# Fitting a minibinder to a BrnT family toxin

How does a small helical protein cover an oily patch whose border is polar and charged? That was the problem posed by this site on a BrnT family toxin from Acetobacteraceae, where phenylalanines and aliphatic side chains lay beside asparagine, serine and glutamate. Burying hydrocarbon is generally favorable, but polar groups stripped of water need new partners.

The target sequence: MEIEFDPAKNEENARRHGVSLAFGAVVLAARVGESEDRRTDYSEVRIKAFADIEGQWFACVYTMRSEVCSIIFGHPVRPKEVRKWLEMR

The starting minibinder, 63 residues long: NEEEERKIKKIAEKLIKEVKEEARKKGLSEEEVIKKLAKVGLRMHREYGSLGAEIFLEVMQAQ

Here is the predicted structure of the unmutated complex.
């Protein structure tokens, strides 16, 4: 699976959320689960993956285009969001 | 710069090698190895920012 992301958004995500989109690839590799993210985009399916890394939770939103995984968004996850996600599993 | 990137890359290579050696010696599962590598990725990001995460990913994909 090939990973890609927009370099400008990589920097912006790091500034806004404290983690880069490149780190989002680490989250994706370590994901323990994922679910479809239907909030905003009609043209393609977005997937939100969750990982626990060293006791801290992160999420990564990505989409698949052919054999390429495009990382769109990544952020640390609040305990409340993790608990809600775990209940839905 | 190139010198800094080269030093960061050597650190990532060393840490990844250590995880793989531990995995072989202890018979760690694929899940356990992935968790340990993700810990390395997080540490690279914390220590070196976006550049650390990018270099870690580069080293992982070259293997």
């Amino acid at each position: 699976m090939e990973i890609e992301f927009d370099p400008a958004k990589n920097e912006e995500n790091a500034r806004r959320h404290g983690v880069s989109l490149a780190f989002g690839a680490v989250v994706l590799a370590a994901r323990v689960g994922e679910s479809e993210d239907r909030r905003t985009d009609y043209s393609e399916v977005r997937i939100k993956a969750f990982a626990d890394i060293e006791g801290q939770w992160f999420a990564c939103v990505y989409t698949m285009r052919s054999e390429v995984c495009s990382i769109i968004f990544g952020h640390p996850v609040r305990p409340k969001e993790v608990r809600k996600w775990l209940e839905m599993r | 710069n190139e010198e800094e990137e080269r030093k960061i890359k050597k650190i990532a290579e060393k840490l990844i090698k250590e995880v793989k050696e531990e995995a072989r010696k202890k018979g760690l599962s694929e899940e356990e190895v992935i968790k340990k590598l993700a810990k390395v990725g997080l540490r690279m990001h914390r220590e070196y920012g976006s550049l650390g995460a990018e270099i870690f990913l580069e080293v992982m994909q070259a293997q």

All structures and outcomes here were computed rather than measured, with each effect judged by comparing predicted interfaces.

At the start, the binder's second helix set I34, A38, L42 and H45 against hydrophobic target residues, while K39 formed a salt bridge with target E54 and R46 hydrogen-bonded to target Q56. Its third helix contributed A53, E54, F56 and L57. Each mutant was built on the working design, the best so far, and replaced it only by ranking higher.

## G to V at position 41 and L to V at position 42

This mutant ranked far lower than the starting design. Binder G41 had grazed target F23 and V26, while L42 had nestled against target F23, I53 and F58. With both valines present, no reliable complex emerged, and their effects could not be separated.

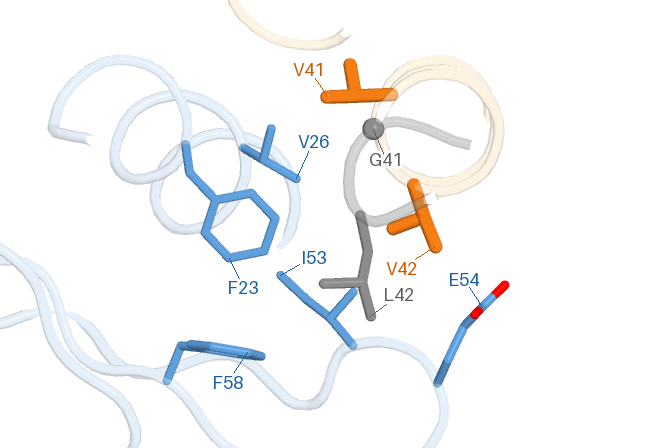
G to V at 41 and L to V at 42, with old side chains gray, new ones orange, and target F23, V26, I53 and F58 blue. Dashes in these pictures mark polar contacts in a single prediction; some don't hold up in repeat predictions, and the text doesn't count them.

## I to T at position 34 and E to Y at position 54

The pair was predicted to be strongly deleterious. Binder I34 had rested on target A30, and binder E54 had touched target A22 and hydrogen-bonded to N10. The mutant's placement was uncertain, perhaps through lost hydrophobic contact, the bulk of tyrosine, or both.

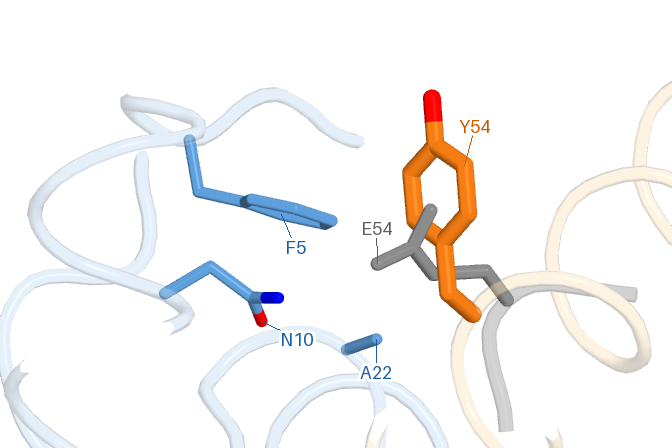
E to Y at 54, near target F5, N10 and A22.

## S to I at position 50

This mutation was predicted to be neutral and was not kept. Serine, on the third helix, had only brushed target N10, A14 and S20, whereas isoleucine lay against E11, A14 and S20. Extra hydrocarbon apparently earned little on this partly polar surface.

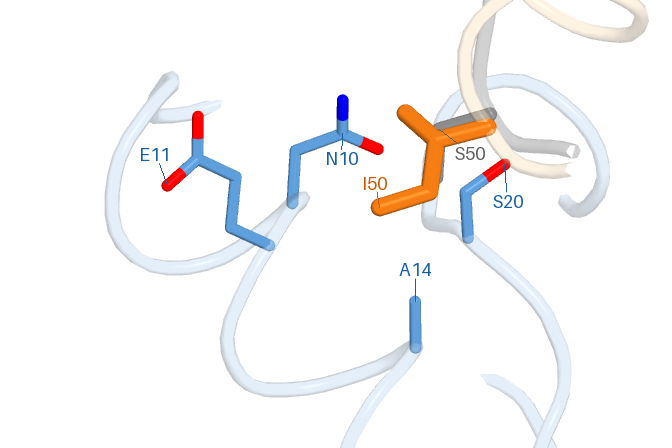
S to I at 50, among target N10, E11, A14 and S20.

## H to F at position 45 and R to K at position 46

By the model, this mutant was much less likely to bind. Binder H45 had covered target V19 and F23, and R46 had reached target Q56. No dependable arrangement remained to show which mutation mattered.

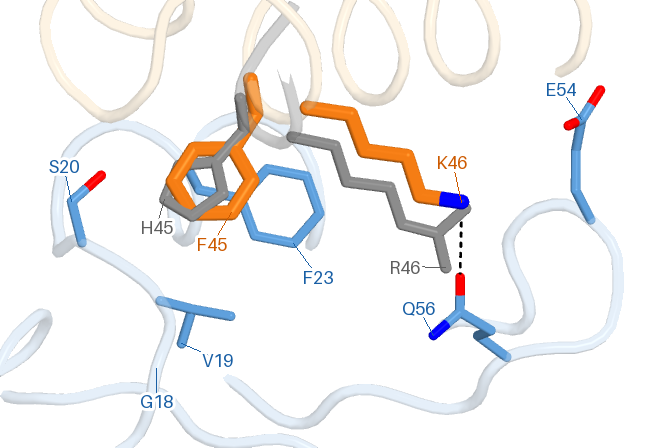
H to F at 45 and R to K at 46, beside target V19, F23 and Q56.

## G to V at position 41

On its own, this valine underperformed badly in silico. Glycine had sat just within reach of target F23 and V26, and the mutant found no settled position. A branched side chain probably needed more room than was available. This mutation alone could account for the earlier double-valine result.

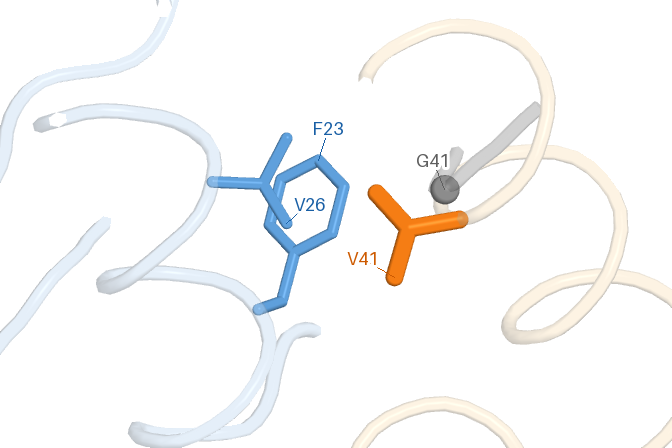
G to V at 41, facing target F23 and V26.

## H to F at position 45

Phenylalanine alone ranked far lower, even with binder R46 intact. Histidine's contacts with target V19 and F23 gave way to an unreliable complex. The larger ring may have fitted poorly in this design, though no contacts were available to confirm it.

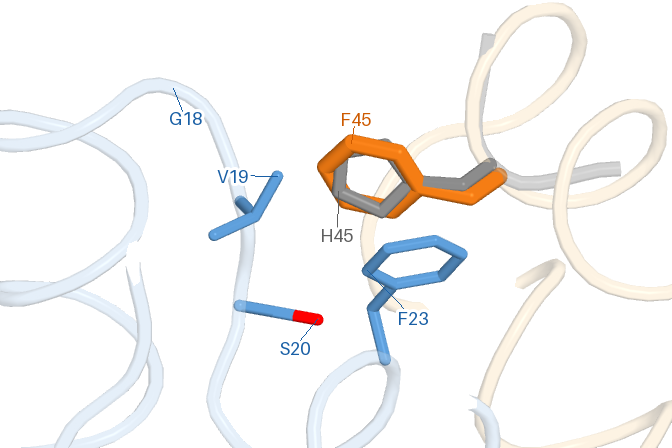
H to F at 45, beside target G18, V19, S20 and F23.

## G to A at position 41

Alanine ranked higher and entered the working design. Its methyl group turned glycine's glancing approach to target V26 into real packing, and binder S50 gained a hydrogen bond to target E11. A methyl plausibly filled a gap too tight for valine, and alanine also favors a helix more than glycine does.

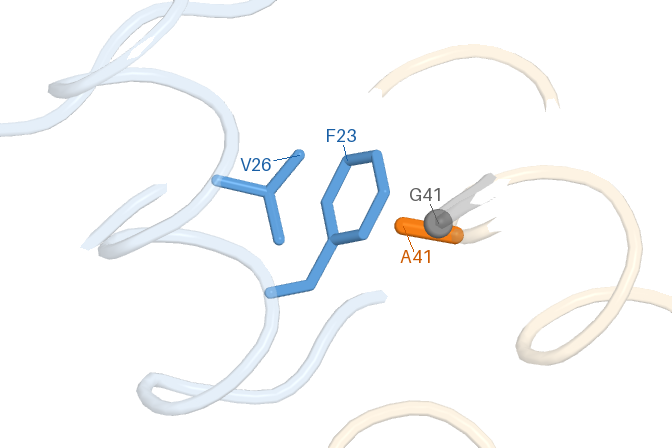
G to A at 41, facing target F23 and V26.

## A to K at position 53

Lysine was expected to hurt severely. Binder A53 had sat against target A22 and F23, and the mutant could not be placed with confidence. A long, charged side chain presumably suited neither the space nor its nonpolar lining.

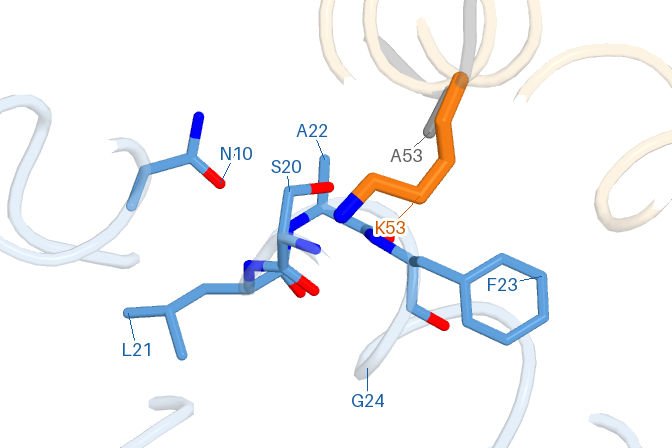
A to K at 53, overlaid on the earlier design's pose near target A22 and F23.

## E to L at position 54

The ranking hardly moved, so glutamate stayed. In the working design, binder E54 hydrogen-bonded to target N10 but lay near the negative charge of target E11. Leucine instead met target F5. Lost repulsion and new hydrophobic contact may have roughly repaid the missing hydrogen bond.

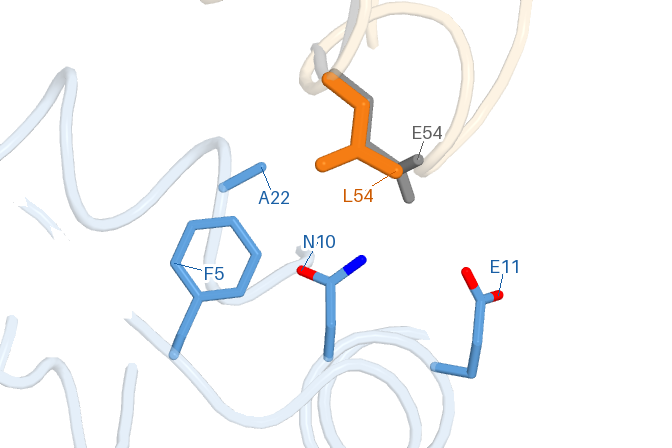
E to L at 54, among target F5, N10, E11 and A22.

## I to W at position 34 and H to M at position 45

This combination underperformed the working design in silico. Tryptophan leaned on target A29, where isoleucine had used A30. Methionine preserved contact with target V19 and F23 but lacked the hydrogen bond that H45 now made to the backbone of target S20. Either change could have carried the cost.

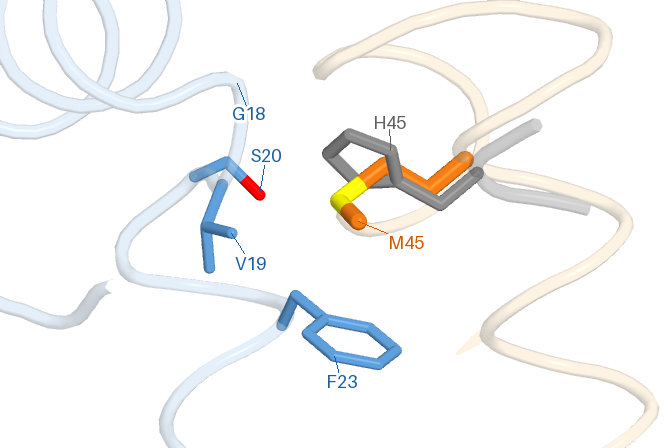
H to M at 45, beside target V19, S20 and F23.

## E to H at position 54

Histidine ranked level with the working design and was set aside. Like leucine, it gave up the bond to target N10, escaped the repulsion from E11 and reached F5, which suggested a similarly even trade.

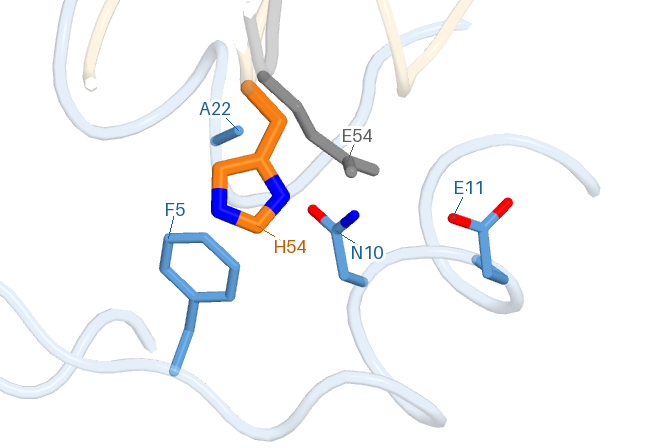
E to H at 54, among target F5, N10, E11 and A22.

## L to M at position 42

Methionine was predicted to be highly deleterious. It retained leucine's contacts with target F23, I53 and F58 and added Q56, so the contacts did not explain the drop. Possibly leucine's branched, less flexible shape matched this hydrophobic cluster better.

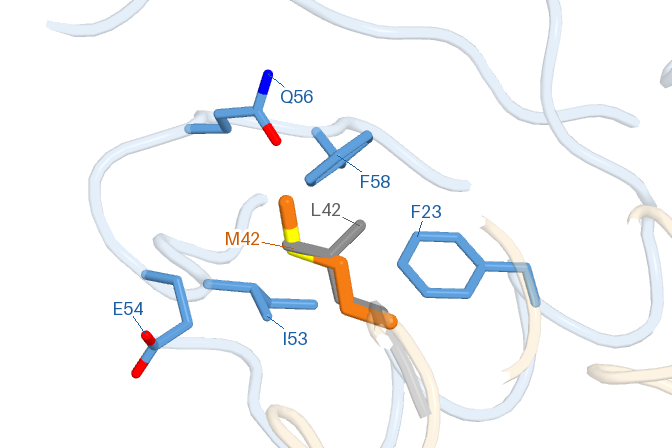
L to M at 42, against target F23, I53, Q56 and F58.

## S to N at position 50 and A to W at position 53

Together these mutations ranked far lower. Binder S50 had bonded to target E11, and A53 had fitted against target A22 and F23, but the mutant had no trustworthy docking arrangement. Crowding by tryptophan was plausible, although asparagine could have contributed.

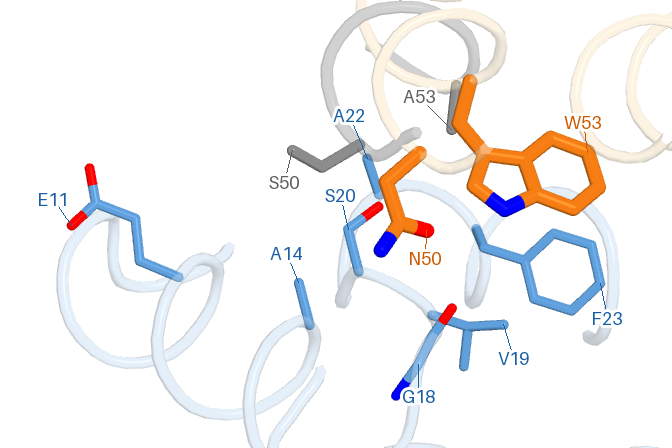
S to N at 50 and A to W at 53, near target E11, A22 and F23.

## H to F at position 45 and A to I at position 53

The model made this mutant less likely to bind. Phenylalanine this time settled against target G18, V19 and F23, without histidine's bond to S20, and isoleucine kept alanine's partners, target A22 and F23. Elsewhere, binder S50 lost its bond to target E11 and binder F56 left target V26, as though the added bulk had displaced the third helix.

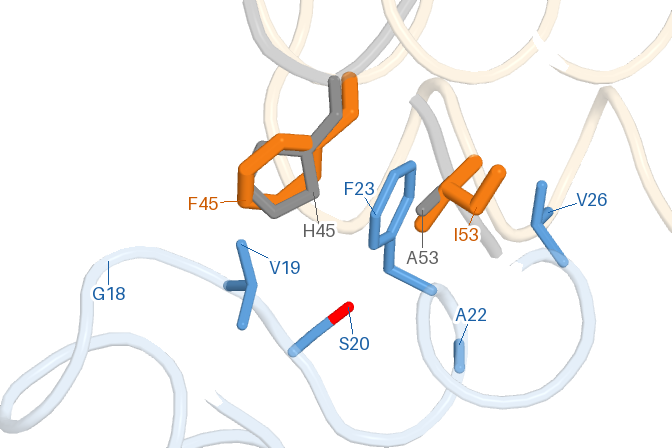
H to F at 45 and A to I at 53, near target G18, V19, A22 and F23.

## H to Y at position 45 and A to V at position 53

These mutations were also expected to hurt. Tyrosine preserved the contacts with target V19 and F23 and the backbone bond to S20, while valine still touched target A22 and F23. Binder S50 switched its hydrogen bonding from target E11 to N10 and S20, and binder F56 again lost target V26. Keeping local contacts seemingly did not ensure a good fit farther away.

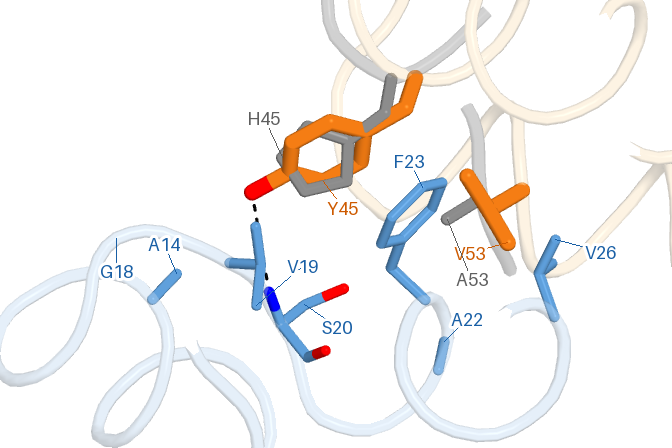
H to Y at 45 and A to V at 53, near target V19, S20, A22 and F23.

## R to Q at position 46 and E to L at position 54

This mutant outperformed the working design in silico, and both mutations were carried forward. Glutamine only skimmed target Q56, where arginine had made a hydrogen bond. Leucine again exchanged the bond to target N10 and repulsion from E11 for contact with F5. Since leucine alone had been neutral, glutamine appeared to help, at least in its company, for reasons the contacts did not reveal.

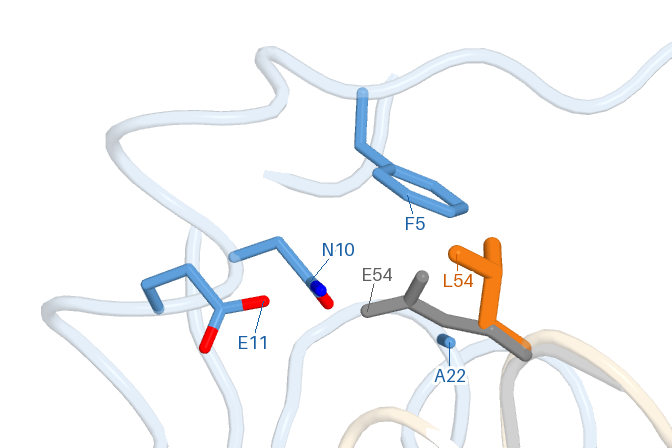
E to L at 54, near target F5, N10, E11 and A22.

## K to V at position 20 and H to M at position 45

The pair was predicted to be beneficial and joined the working design. Binder position 20, on the first helix, made no lasting target contact before or after. Methionine held onto target V19 and F23 without the bond to S20, while binder A41 gained target F23 and binder A53 lost target A22. A flexible methionine may have let the helices resettle, but it had also appeared in a lower-ranked mutant, and neither mutation was tested alone.

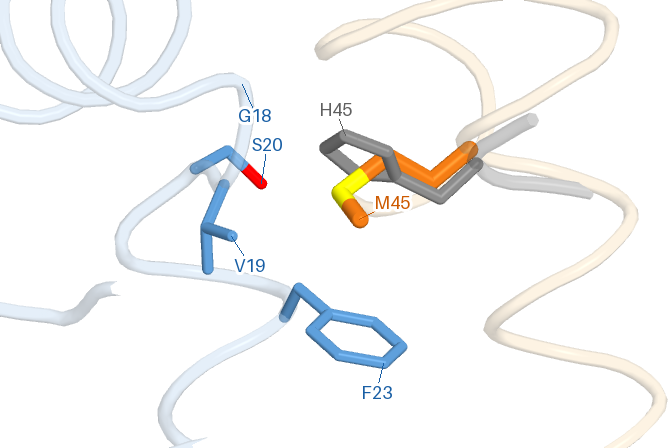
H to M at 45, against target G18, V19, S20 and F23.

## A to R at position 38

Arginine sent the ranking far lower. Binder A38 had lain against target I53, and the mutant yielded no convincing complex. This close, nonpolar contact probably could not accommodate a large charged group.

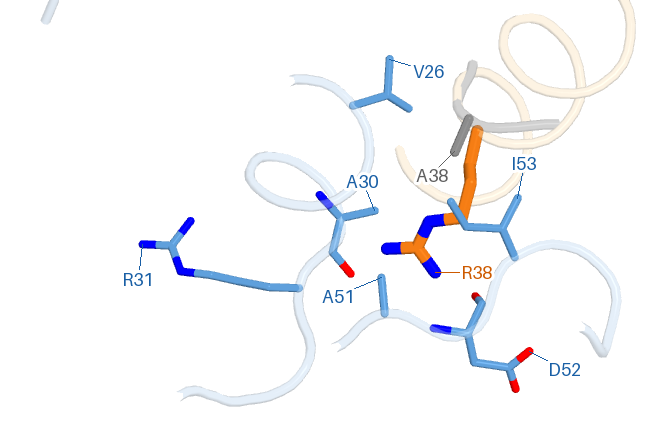
A to R at 38, overlaid on the earlier design's pose near target V26, A30 and I53.

## A to L at position 41

With leucine, binding became much less likely by the model. Alanine had fitted against target F23 and V26, whereas the mutant's position was unresolved. As with valine, the side chain seemed too big for the gap.

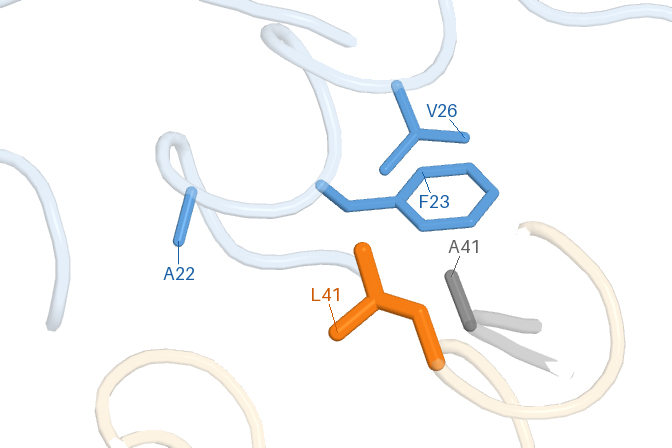
A to L at 41, facing target A22, F23 and V26.

## The resulting design and what the target asked for

The best design ranked far higher than the start. It carried K to V at position 20, G to A at 41, H to M at 45, R to Q at 46 and E to L at 54, and its interface was predicted with confidence.

Its sequence: NEEEERKIKKIAEKLIKEVVEEARKKGLSEEEVIKKLAKVALRMMQEYGSLGALIFLEVMQAQ

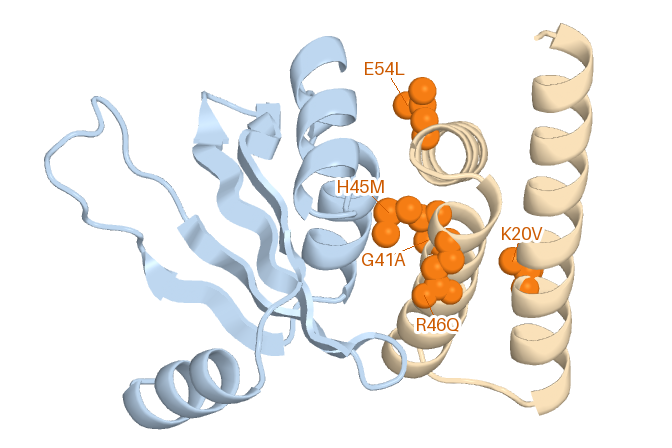
The final complex, with the target pale blue, the binder pale orange and the mutated side chains as orange spheres.

The predictions favored a closely fitted hydrophobic face around target F23 and V26. That meant alanine at binder positions 38, 41 and 53, and leucine at 42 against target F23, I53 and F58. Around these, binder I34 covered target A30, M45 covered target V19 and F23, F56 covered target V26, and L54 and L57 shared target F5 and A22.

At the polar border, the favored design kept the salt bridge from binder K39 to target E54 and the hydrogen bond from binder S50 to target E11. Binder positions 50 and 54 tolerated some variety, while Q46 with L54, and V20 with M45, were favored as pairs.

The predictions disfavored side chains larger than alanine at binder position 41, long charged residues at 38 or 53, methionine at 42, and phenylalanine at 45, as well as larger rings at 45 combined with branched residues at 53. Above all, they favored side chains sized to the available space, since extra contacts alone did not reliably raise a design's rank.